# Reading an antibody interface with RlpA, mutation by mutation

The target is a bacterial protein, the probable endolytic peptidoglycan transglycosylase RlpA, or possibly one domain of it. The binder is an antibody Fv, numbered sequentially along each chain.

Target sequence: MVTSYYGKKFHGKPTSSGETFDMNGFTAAHKTLPFGTRLKVTNEDNGKTVTVRVNDRGPFKAGRDLDLSYGAAKKIGLIAAGVKTLKVEILE

Starting Fv: VH: EVKLHQSGAELVNPGASVKISCKAPGYTGDYNEYEWVKQRPGHGLEWIGEIYPYYGDSNYNEKFKDKATFTADTSSNTAYMQLSSLTSDDSAVYYCAKDFFDYWGQGTTVTVSS VL: DIELTQSPSSMYASLGERVTITCKASQDINRYLNWFQQKPGKSPKTLIYHTDDLEDGVPSRFSGSGSGQDYSLIISSLEFEDMGIYYCLQYKSKPDTFGGGTKLELK

In silico complex, binder last:
């Protein structure tokens, strides 16, 4: 999945699921996956992984598949690149 | 690695304006934010505000709303802060930071002559 | 605006000493607090984000703790390279605000 992240602009605001966005949490936005879907995201360049829960909709930019919370992106070293194709596994 | 490069030092007269640039060469992301911070000797750090170039909006600390104006050029990965109507209180080092302070520029010293 | 009060404003400490710097918020900031280090003549850098998460490359002698209004930065065993000024920042509500800073000098 072509993956980016979002953070401070939306911190403290509702997600599409209605919960409050916590930029430090481990959550993700996806266009169509059910809310509550768990994803294992792997950055194969450094071998780091994070498990995130889908709680939001998007990204709506063309060619993008997944947006991570800032906290999740930081955990797997995505921040510097900004956008990267990452390995994503649906856990349920 | 993201490295931020700020424009050089400014020595200016009272009442003038300056525009500080902050360039992020090689950055390819869209969901970025630039933060602007003031540091005067003996006054520590002050948050001036932030710009979200992808979303096209900014948030200003009310204290600086009439002092600072943020712009950005996404094609060159460069953010700008203009300071207007300069006084001696505006003499400081100004930092840009990016992606929630993960990256900091080297600082730009502005000196307003008396 | 949320006010952050750092204590002490300055201090001297010996190599190997345990150092504690505090940051007290004027209201509950729900752990939305970062710590920065500024070495002499350098830009600030992030040490700790979200109260207690170490930035990559930050030595394990640094740690953070706190909740509600009361937060601490701890250096378990002071080293020469730790000299500088330390700032807290809250991002619970805008405007973001910094603490007044703590200048750490070696004896």
């Amino acid at each position: 999945m072509v993956t980016s992240y979002y953070g401070k602009k939306f911190h403290g605001k509702p997600t599409s699921s209605g919960e409050t966005f916590d930029m430090n949490g481990f959550t993700a936005a996806h266009k169509t996956l059910p809310f509550g879907t768990r994803l294992k995201v792997t950055n194969e360049d450094n071998g780091k992984t994070v498990t995130v829960r889908v709680n939001d909709r998007g990204p709506f930019k063309a060619g993008r598949d997944l947006d991570l919370s800032y906290g999740a992106a930081k955990k797997i070293g995505l921040i510097a690149a900004g956008v990267k194709t990452l390995k994503v596994e649906i856990l349920e | 690695e993201v490295k931020l490069h700020q424009s050089g030092a400014e020595l200016v007269n009272p009442g003038a304006s300056v525009k500080i640039s902050c360039k992020a060469p090689g950055y390819t992301g869209d969901y970025n934010e630039y933060e602007w911070v003031k540091q005067r000797p003996g006054h520590g750090l002050e948050w001036i505000g932030e710009i979200y170039p992808y979303y096209g909006d900014s948030n200003y600390n009310e204290k600086f709303k009439d002092k600072a104006t943020f712009t950005a050029d996404t094609s060159s990965n460069t953010a700008y802060m203009q300071l207007s109507s300069l006084t001696s209180d505006d003499s400081a080092v100004y930092y840009c930071a990016k992606d929630f302070f993960d990256y900091w520029g080297q600082g730009t010293t502005v000196t307003v002559s008396s | 605006d949320i006010e952050l009060t750092q204590s002490p404003s300055s201090m001297y400490a010996s190599l190997g000493e345990r150092v504690t710097i505090t940051c007290k918020a004027s209201q509950d900031i729900n752990r939305y607090l970062n710590w920065f280090q500024q070495k002499p003549g350098k830009s600030p850098k992030t040490l700790i984000y979200h109260t207690d998460d170490l930035e990559d490359g930050v030595p394990s002698r640094f740690s953070g703790s706190g909740s509600g209004q009361d937060y601490s930065l701890i250096i378990s065993s002071l080293e020469f390279e730790d000299m500088g000024i330390y700032y807290c920042l809250q991002y619970k509500s805008k405007p973001d605000t910094f603490g007044g800073g703590t200048k750490l000098e070696l004896k």

The site on the target includes helical residues K8, K9, F10, Y70, K74 and I79 to A81, strand residues S4 and Y5, and loop residues such as H11, D22 to N24, K61 and R64.

All structures and effects on binding described here come from computation, with nothing measured. Each mutant is built from and compared with the reference, the best design so far.

## 1. Light-chain Y32S

What happens when serine replaces this CDR-L1 tyrosine?

Prediction: Predicted affinity falls. The tyrosine rests against target H11 and D22, whereas serine only hydrogen-bonds to H11. That bond apparently cannot make up for the broad surface of the ring.

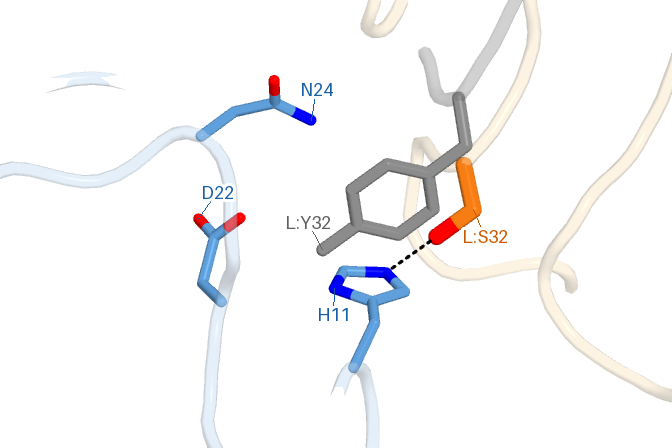
Light-chain Y32S with target H11, D22 and N24; close-ups show the old side chain in gray, the new in orange and target residues in blue. Here and below, any dashes link polar atoms that lie close in one sampled model; the text follows the consensus of the predictions, so the two can differ.

## 2. Light-chain Y49I

How does isoleucine fare at this framework position?

Prediction: The mutation is predicted to be neutral. Isoleucine lies against target K74 as tyrosine does, suggesting that this contact needs no aromatic ring. The starting design remains the reference.

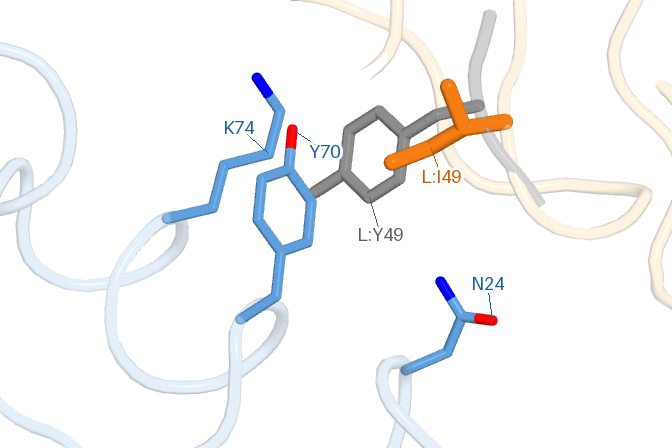
Light-chain Y49I near target N24, Y70 and K74.

## 3. Light-chain Y91N

What follows from putting asparagine in this CDR-L3 position?

Prediction: Predicted binding is far weaker. The tyrosine packs against target H11 and M23 and hydrogen-bonds to N24. Asparagine is probably too short to do both jobs, though the mutant cannot be placed reliably enough to read its contacts.

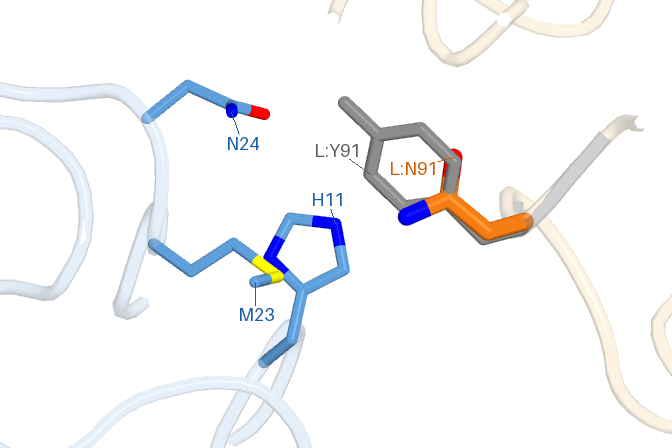
Light-chain Y91N, overlaid on the reference pose, with target H11, M23 and N24.

## 4. Light-chain Y91F

What does removing just the hydroxyl do?

Prediction: It is predicted to diminish binding. Phenylalanine still meets target M23, but the hydrogen bond to N24 and the contact with H11 disappear. The hydroxyl may both supply a bond and position the ring.

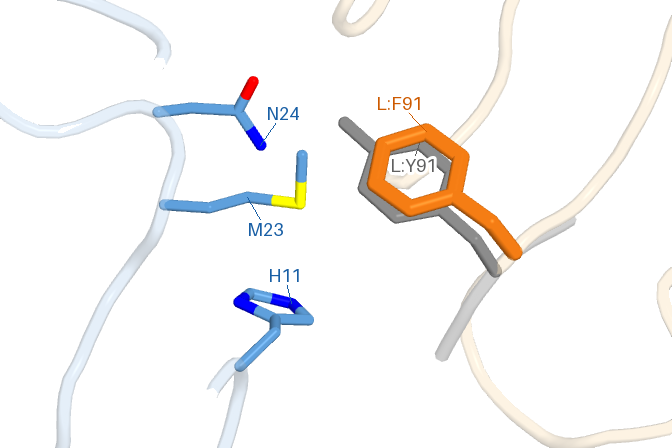
Light-chain Y91F beside target H11, M23 and N24.

## 5. Heavy-chain Y27I

What is the effect of isoleucine at this CDR-H1 position?

Prediction: Predicted affinity is about unchanged. Tyrosine touches target G82, while isoleucine only grazes A80. Several other heavy-chain contacts also drop away, so this part of the interface seems tolerant.

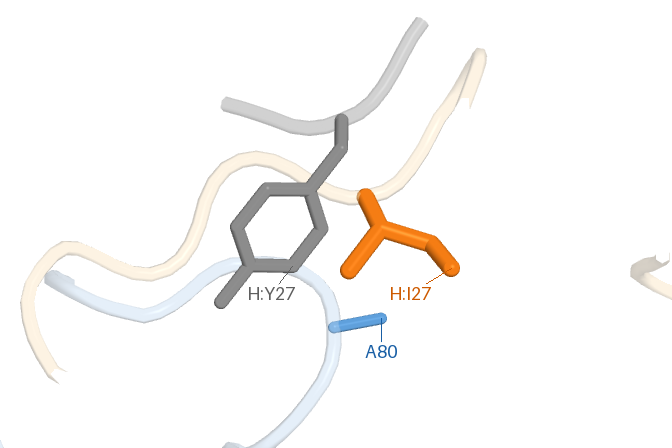
Heavy-chain Y27I near target A80, with the old binder overlaid on the new pose.

## 6. Light-chain Y91H

How does histidine compare with tyrosine here?

Prediction: The change is a predicted loss. Histidine keeps the packing against target H11 and M23 but lacks the hydrogen bond to N24. Together with the phenylalanine mutant, this suggests that a ring does only part of the job.

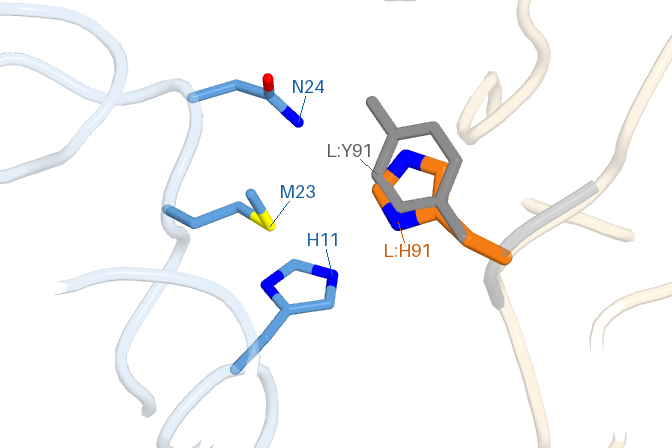
Light-chain Y91H with target H11, M23 and N24.

## 7. Light-chain Y49Q

What happens with glutamine at this framework position?

Prediction: Predicted affinity rises, and this mutant becomes the reference. Glutamine retains tyrosine's contact with target K74 and also reaches Y70, both packing against it and hydrogen-bonding to it. Its flexible, amide-tipped side chain likely suits these partly polar neighbors. Elsewhere, light-chain K94 now sits near the like-charged target K8, without canceling the predicted gain.

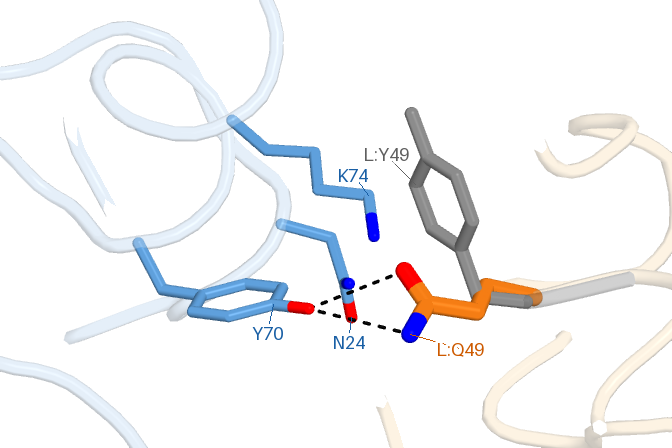
Light-chain Y49Q beside target N24, Y70 and K74.

## 8. Heavy-chain Y31R

What does a positive charge do at this CDR-H1 position?

Prediction: The mutation is predicted to be neutral and is not kept. In the current reference, tyrosine only brushes target Y5. Arginine forms a salt bridge with target D67 but also approaches the positive R64, so attraction and repulsion may offset each other.

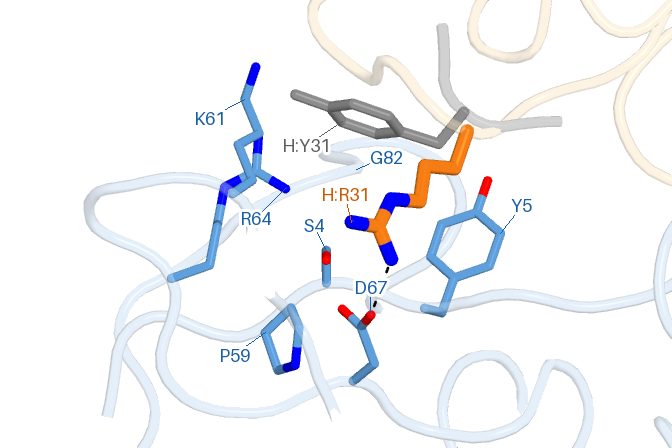
Heavy-chain Y31R among target residues including Y5, R64 and D67.

## 9. Light-chain Q49L

How does leucine perform in place of glutamine?

Prediction: Predicted binding is much weaker. Leucine cannot form glutamine's hydrogen bond to target Y70, loses the packing there too, and scarcely reaches K74. Isoleucine matches tyrosine earlier while holding on to K74, so shape probably matters as well as polarity.

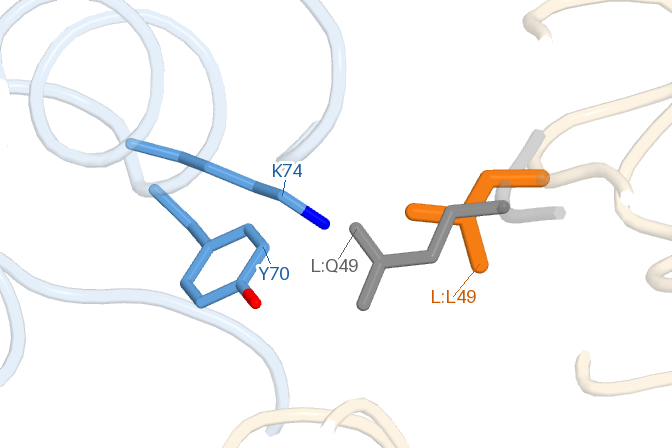
Light-chain Q49L with target Y70 and K74.

## 10. Light-chain Y32R

What results from arginine at this CDR-L1 position?

Prediction: The mutation is predicted to be deleterious. In this reference, tyrosine packs against target H11 and D22 and hydrogen-bonds to D22. Arginine offers a hydrogen bond to H11 and a salt bridge with D22, but gives up the packing. As with serine, polar bonds seem a poor substitute for the ring.

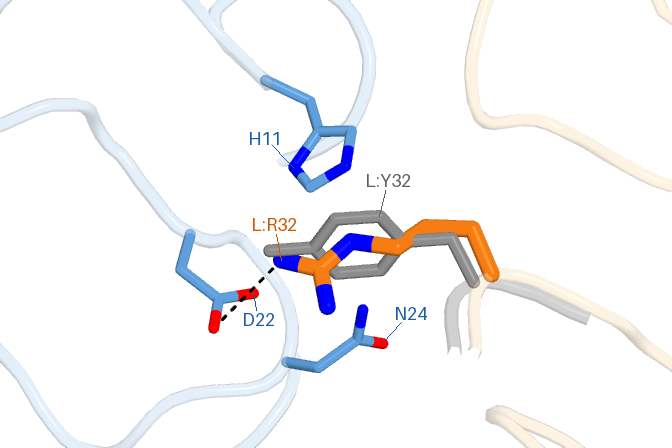
Light-chain Y32R near target H11, D22 and N24.

## 11. Light-chain Y91R

How does arginine fare at this CDR-L3 position?

Prediction: Predicted affinity falls sharply. Tyrosine's contacts with target H11, M23 and N24 give way to a complex too uncertain to interpret. A flexible, charged side chain plausibly fits badly where a ring lies against methionine.

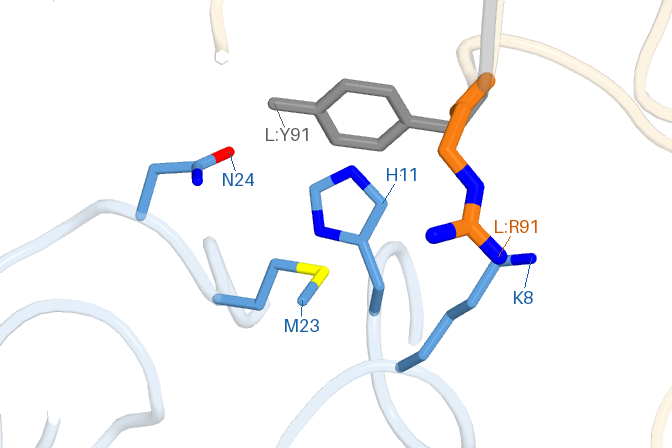
Light-chain Y91R, overlaid on the reference pose, with target K8, H11, M23 and N24.

## 12. Heavy-chain D99F

What happens when phenylalanine replaces this CDR-H3 aspartate?

Prediction: The mutation is predicted to boost binding, and joins light-chain Y49Q in the new reference. Both side chains touch target I79, but a hydrophobic ring is probably a better partner for isoleucine than a carboxylate, which is costly to shield from water.

Other contacts shift and may contribute. Target K74 gains a hydrogen bond from light-chain Q49 and a salt bridge with light-chain D53, while heavy-chain D102 loses its bonds to target Y70 and K74. Heavy-chain Y52 adds a hydrogen bond to the backbone of target K9.

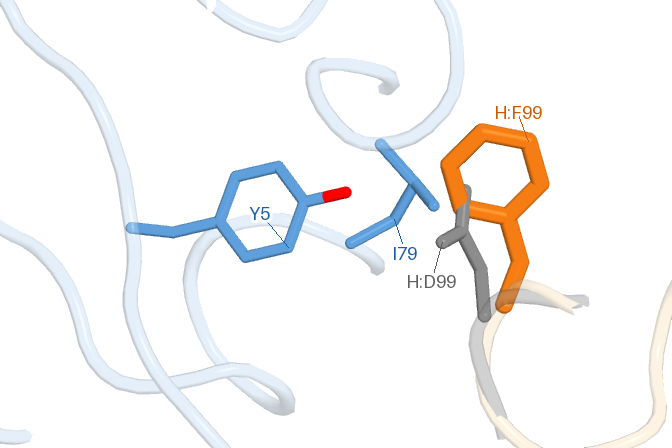
Heavy-chain D99F beside target Y5 and I79.

## 13. Light-chain Q49Y

What does restoring the original tyrosine do in this background?

Prediction: Predicted binding is weaker. Glutamine hydrogen-bonds to target Y70 and K74, whereas tyrosine merely leans on K74, and the salt bridge from light-chain D53 also goes. The amide's advantage thus appears to hold with either residue at heavy-chain 99.

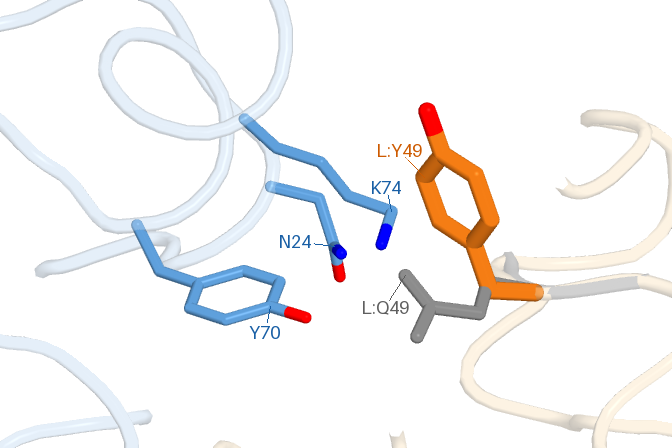
Light-chain Q49Y with target N24, Y70 and K74.

## 14. Heavy-chain Y52P

What is the effect of proline at this CDR-H2 position?

Prediction: The result is a large predicted loss. Tyrosine lies along target K9 and hydrogen-bonds to its backbone. Proline lacks that reach and may also distort the loop. With no dependable model of the mutant complex, these explanations cannot be separated.

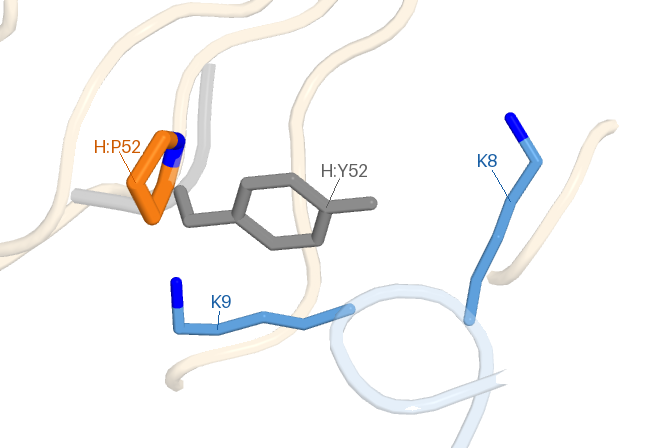
Heavy-chain Y52P, overlaid on the reference pose, near target K8 and K9.

## 15. Heavy-chain E35S

How does serine compare with this CDR-H1 glutamate?

Prediction: Predicted affinity drops steeply. Glutamate forms a salt bridge with target K8, while the short, neutral serine makes no consistent contact. Heavy-chain E50 and light-chain D96 also pair with K8, yet they apparently cannot compensate.

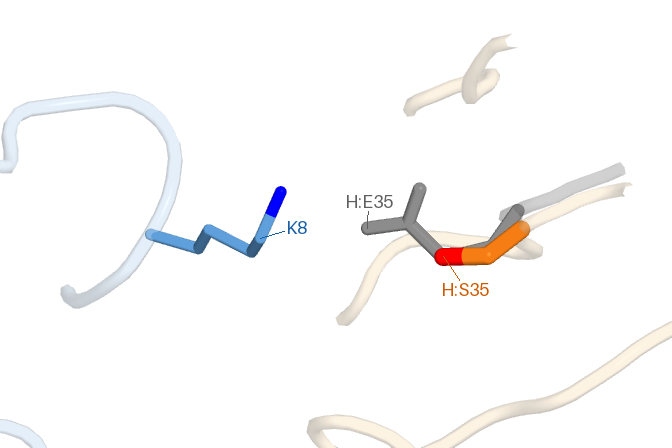
Heavy-chain E35S with target K8.

## 16. Light-chain D53E

What does lengthening this CDR-L2 acid by one carbon do?

Prediction: The mutation is predicted to be neutral, so aspartate stays. Glutamate loses the salt bridge with target K74, and light-chain Q49 loses its hydrogen bond to that lysine. Those bonds may add little, perhaps because light-chain E55 still pairs with K74.

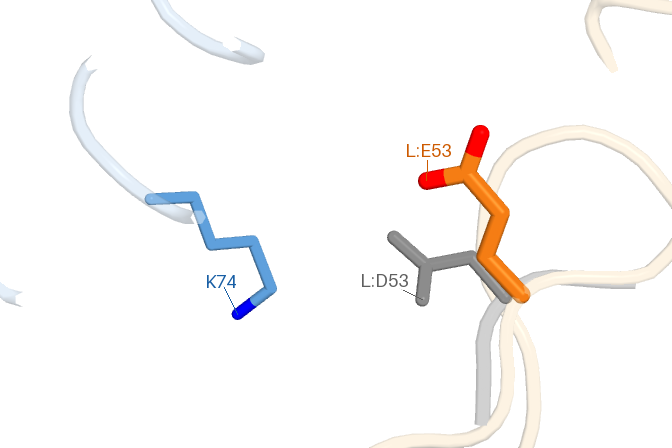
Light-chain D53E near target K74.

## 17. Light-chain Y32T

How does threonine perform at this CDR-L1 position?

Prediction: It is predicted to diminish binding. Threonine keeps a contact with target H11 but loses both the packing and the hydrogen bond at D22. It is likely too small to cover both residues as tyrosine does.

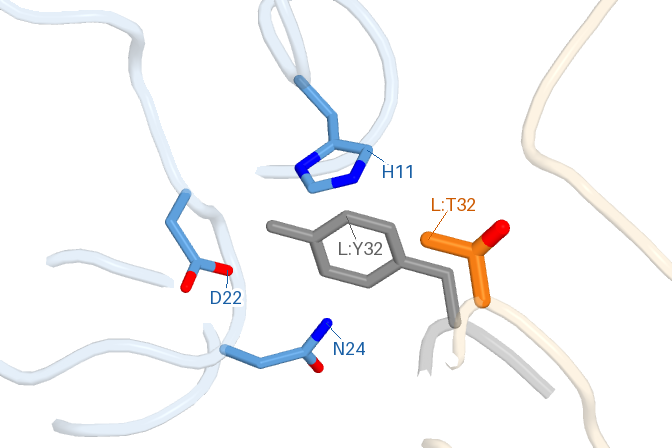
Light-chain Y32T beside target H11, D22 and N24.

## The resulting design

The best design combines two mutations, light-chain Y49Q + heavy-chain D99F. Its predicted binding is much stronger than that of the starting Fv, although confidence in the modelled interface is only moderate.

Final Fv: VH: EVKLHQSGAELVNPGASVKISCKAPGYTGDYNEYEWVKQRPGHGLEWIGEIYPYYGDSNYNEKFKDKATFTADTSSNTAYMQLSSLTSDDSAVYYCAKFFFDYWGQGTTVTVSS VL: DIELTQSPSSMYASLGERVTITCKASQDINRYLNWFQQKPGKSPKTLIQHTDDLEDGVPSRFSGSGSGQDYSLIISSLEFEDMGIYYCLQYKSKPDTFGGGTKLELK

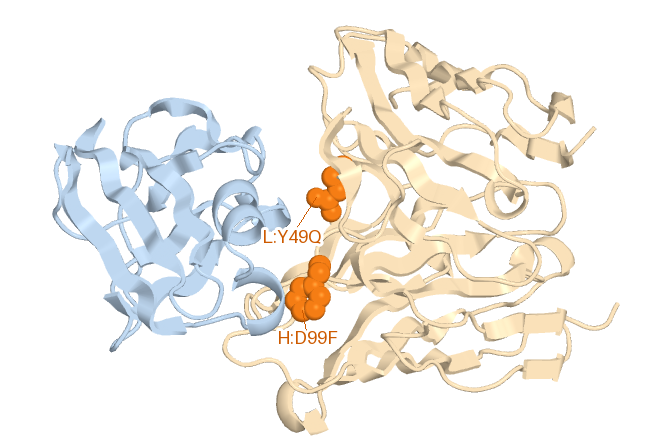
The whole final complex, with the target in pale blue, the binder in pale orange and side chains that differ from the start as orange spheres.

## What this target wants from a binder

The predictions favor an acid at heavy-chain 35, within the acidic cluster around target K8, and tyrosines at three positions: light-chain 91 against target H11, M23 and N24, light-chain 32 across H11 and D22, and heavy-chain 52 along K9. Each tyrosine supplies both packing and a hydrogen bond, though only proline is tested at heavy-chain 52.

They also favor glutamine at light-chain 49, where its amide reaches target Y70, and a hydrophobic ring at heavy-chain 99 against target I79. Heavy-chain F100 contacts target K8, M23 and Y70, but its importance is untested. Heavy-chain 27 and 31 and light-chain 53 each tolerate the one substitution tried.

The predictions argue against shrinking those three tyrosines, removing the hydroxyl at light-chain 91, neutralizing heavy-chain E35, or placing leucine at light-chain 49. They also discourage arginine at light-chain 32 or 91: on this surface, a new salt bridge does not necessarily repay the loss of a well-fitted ring.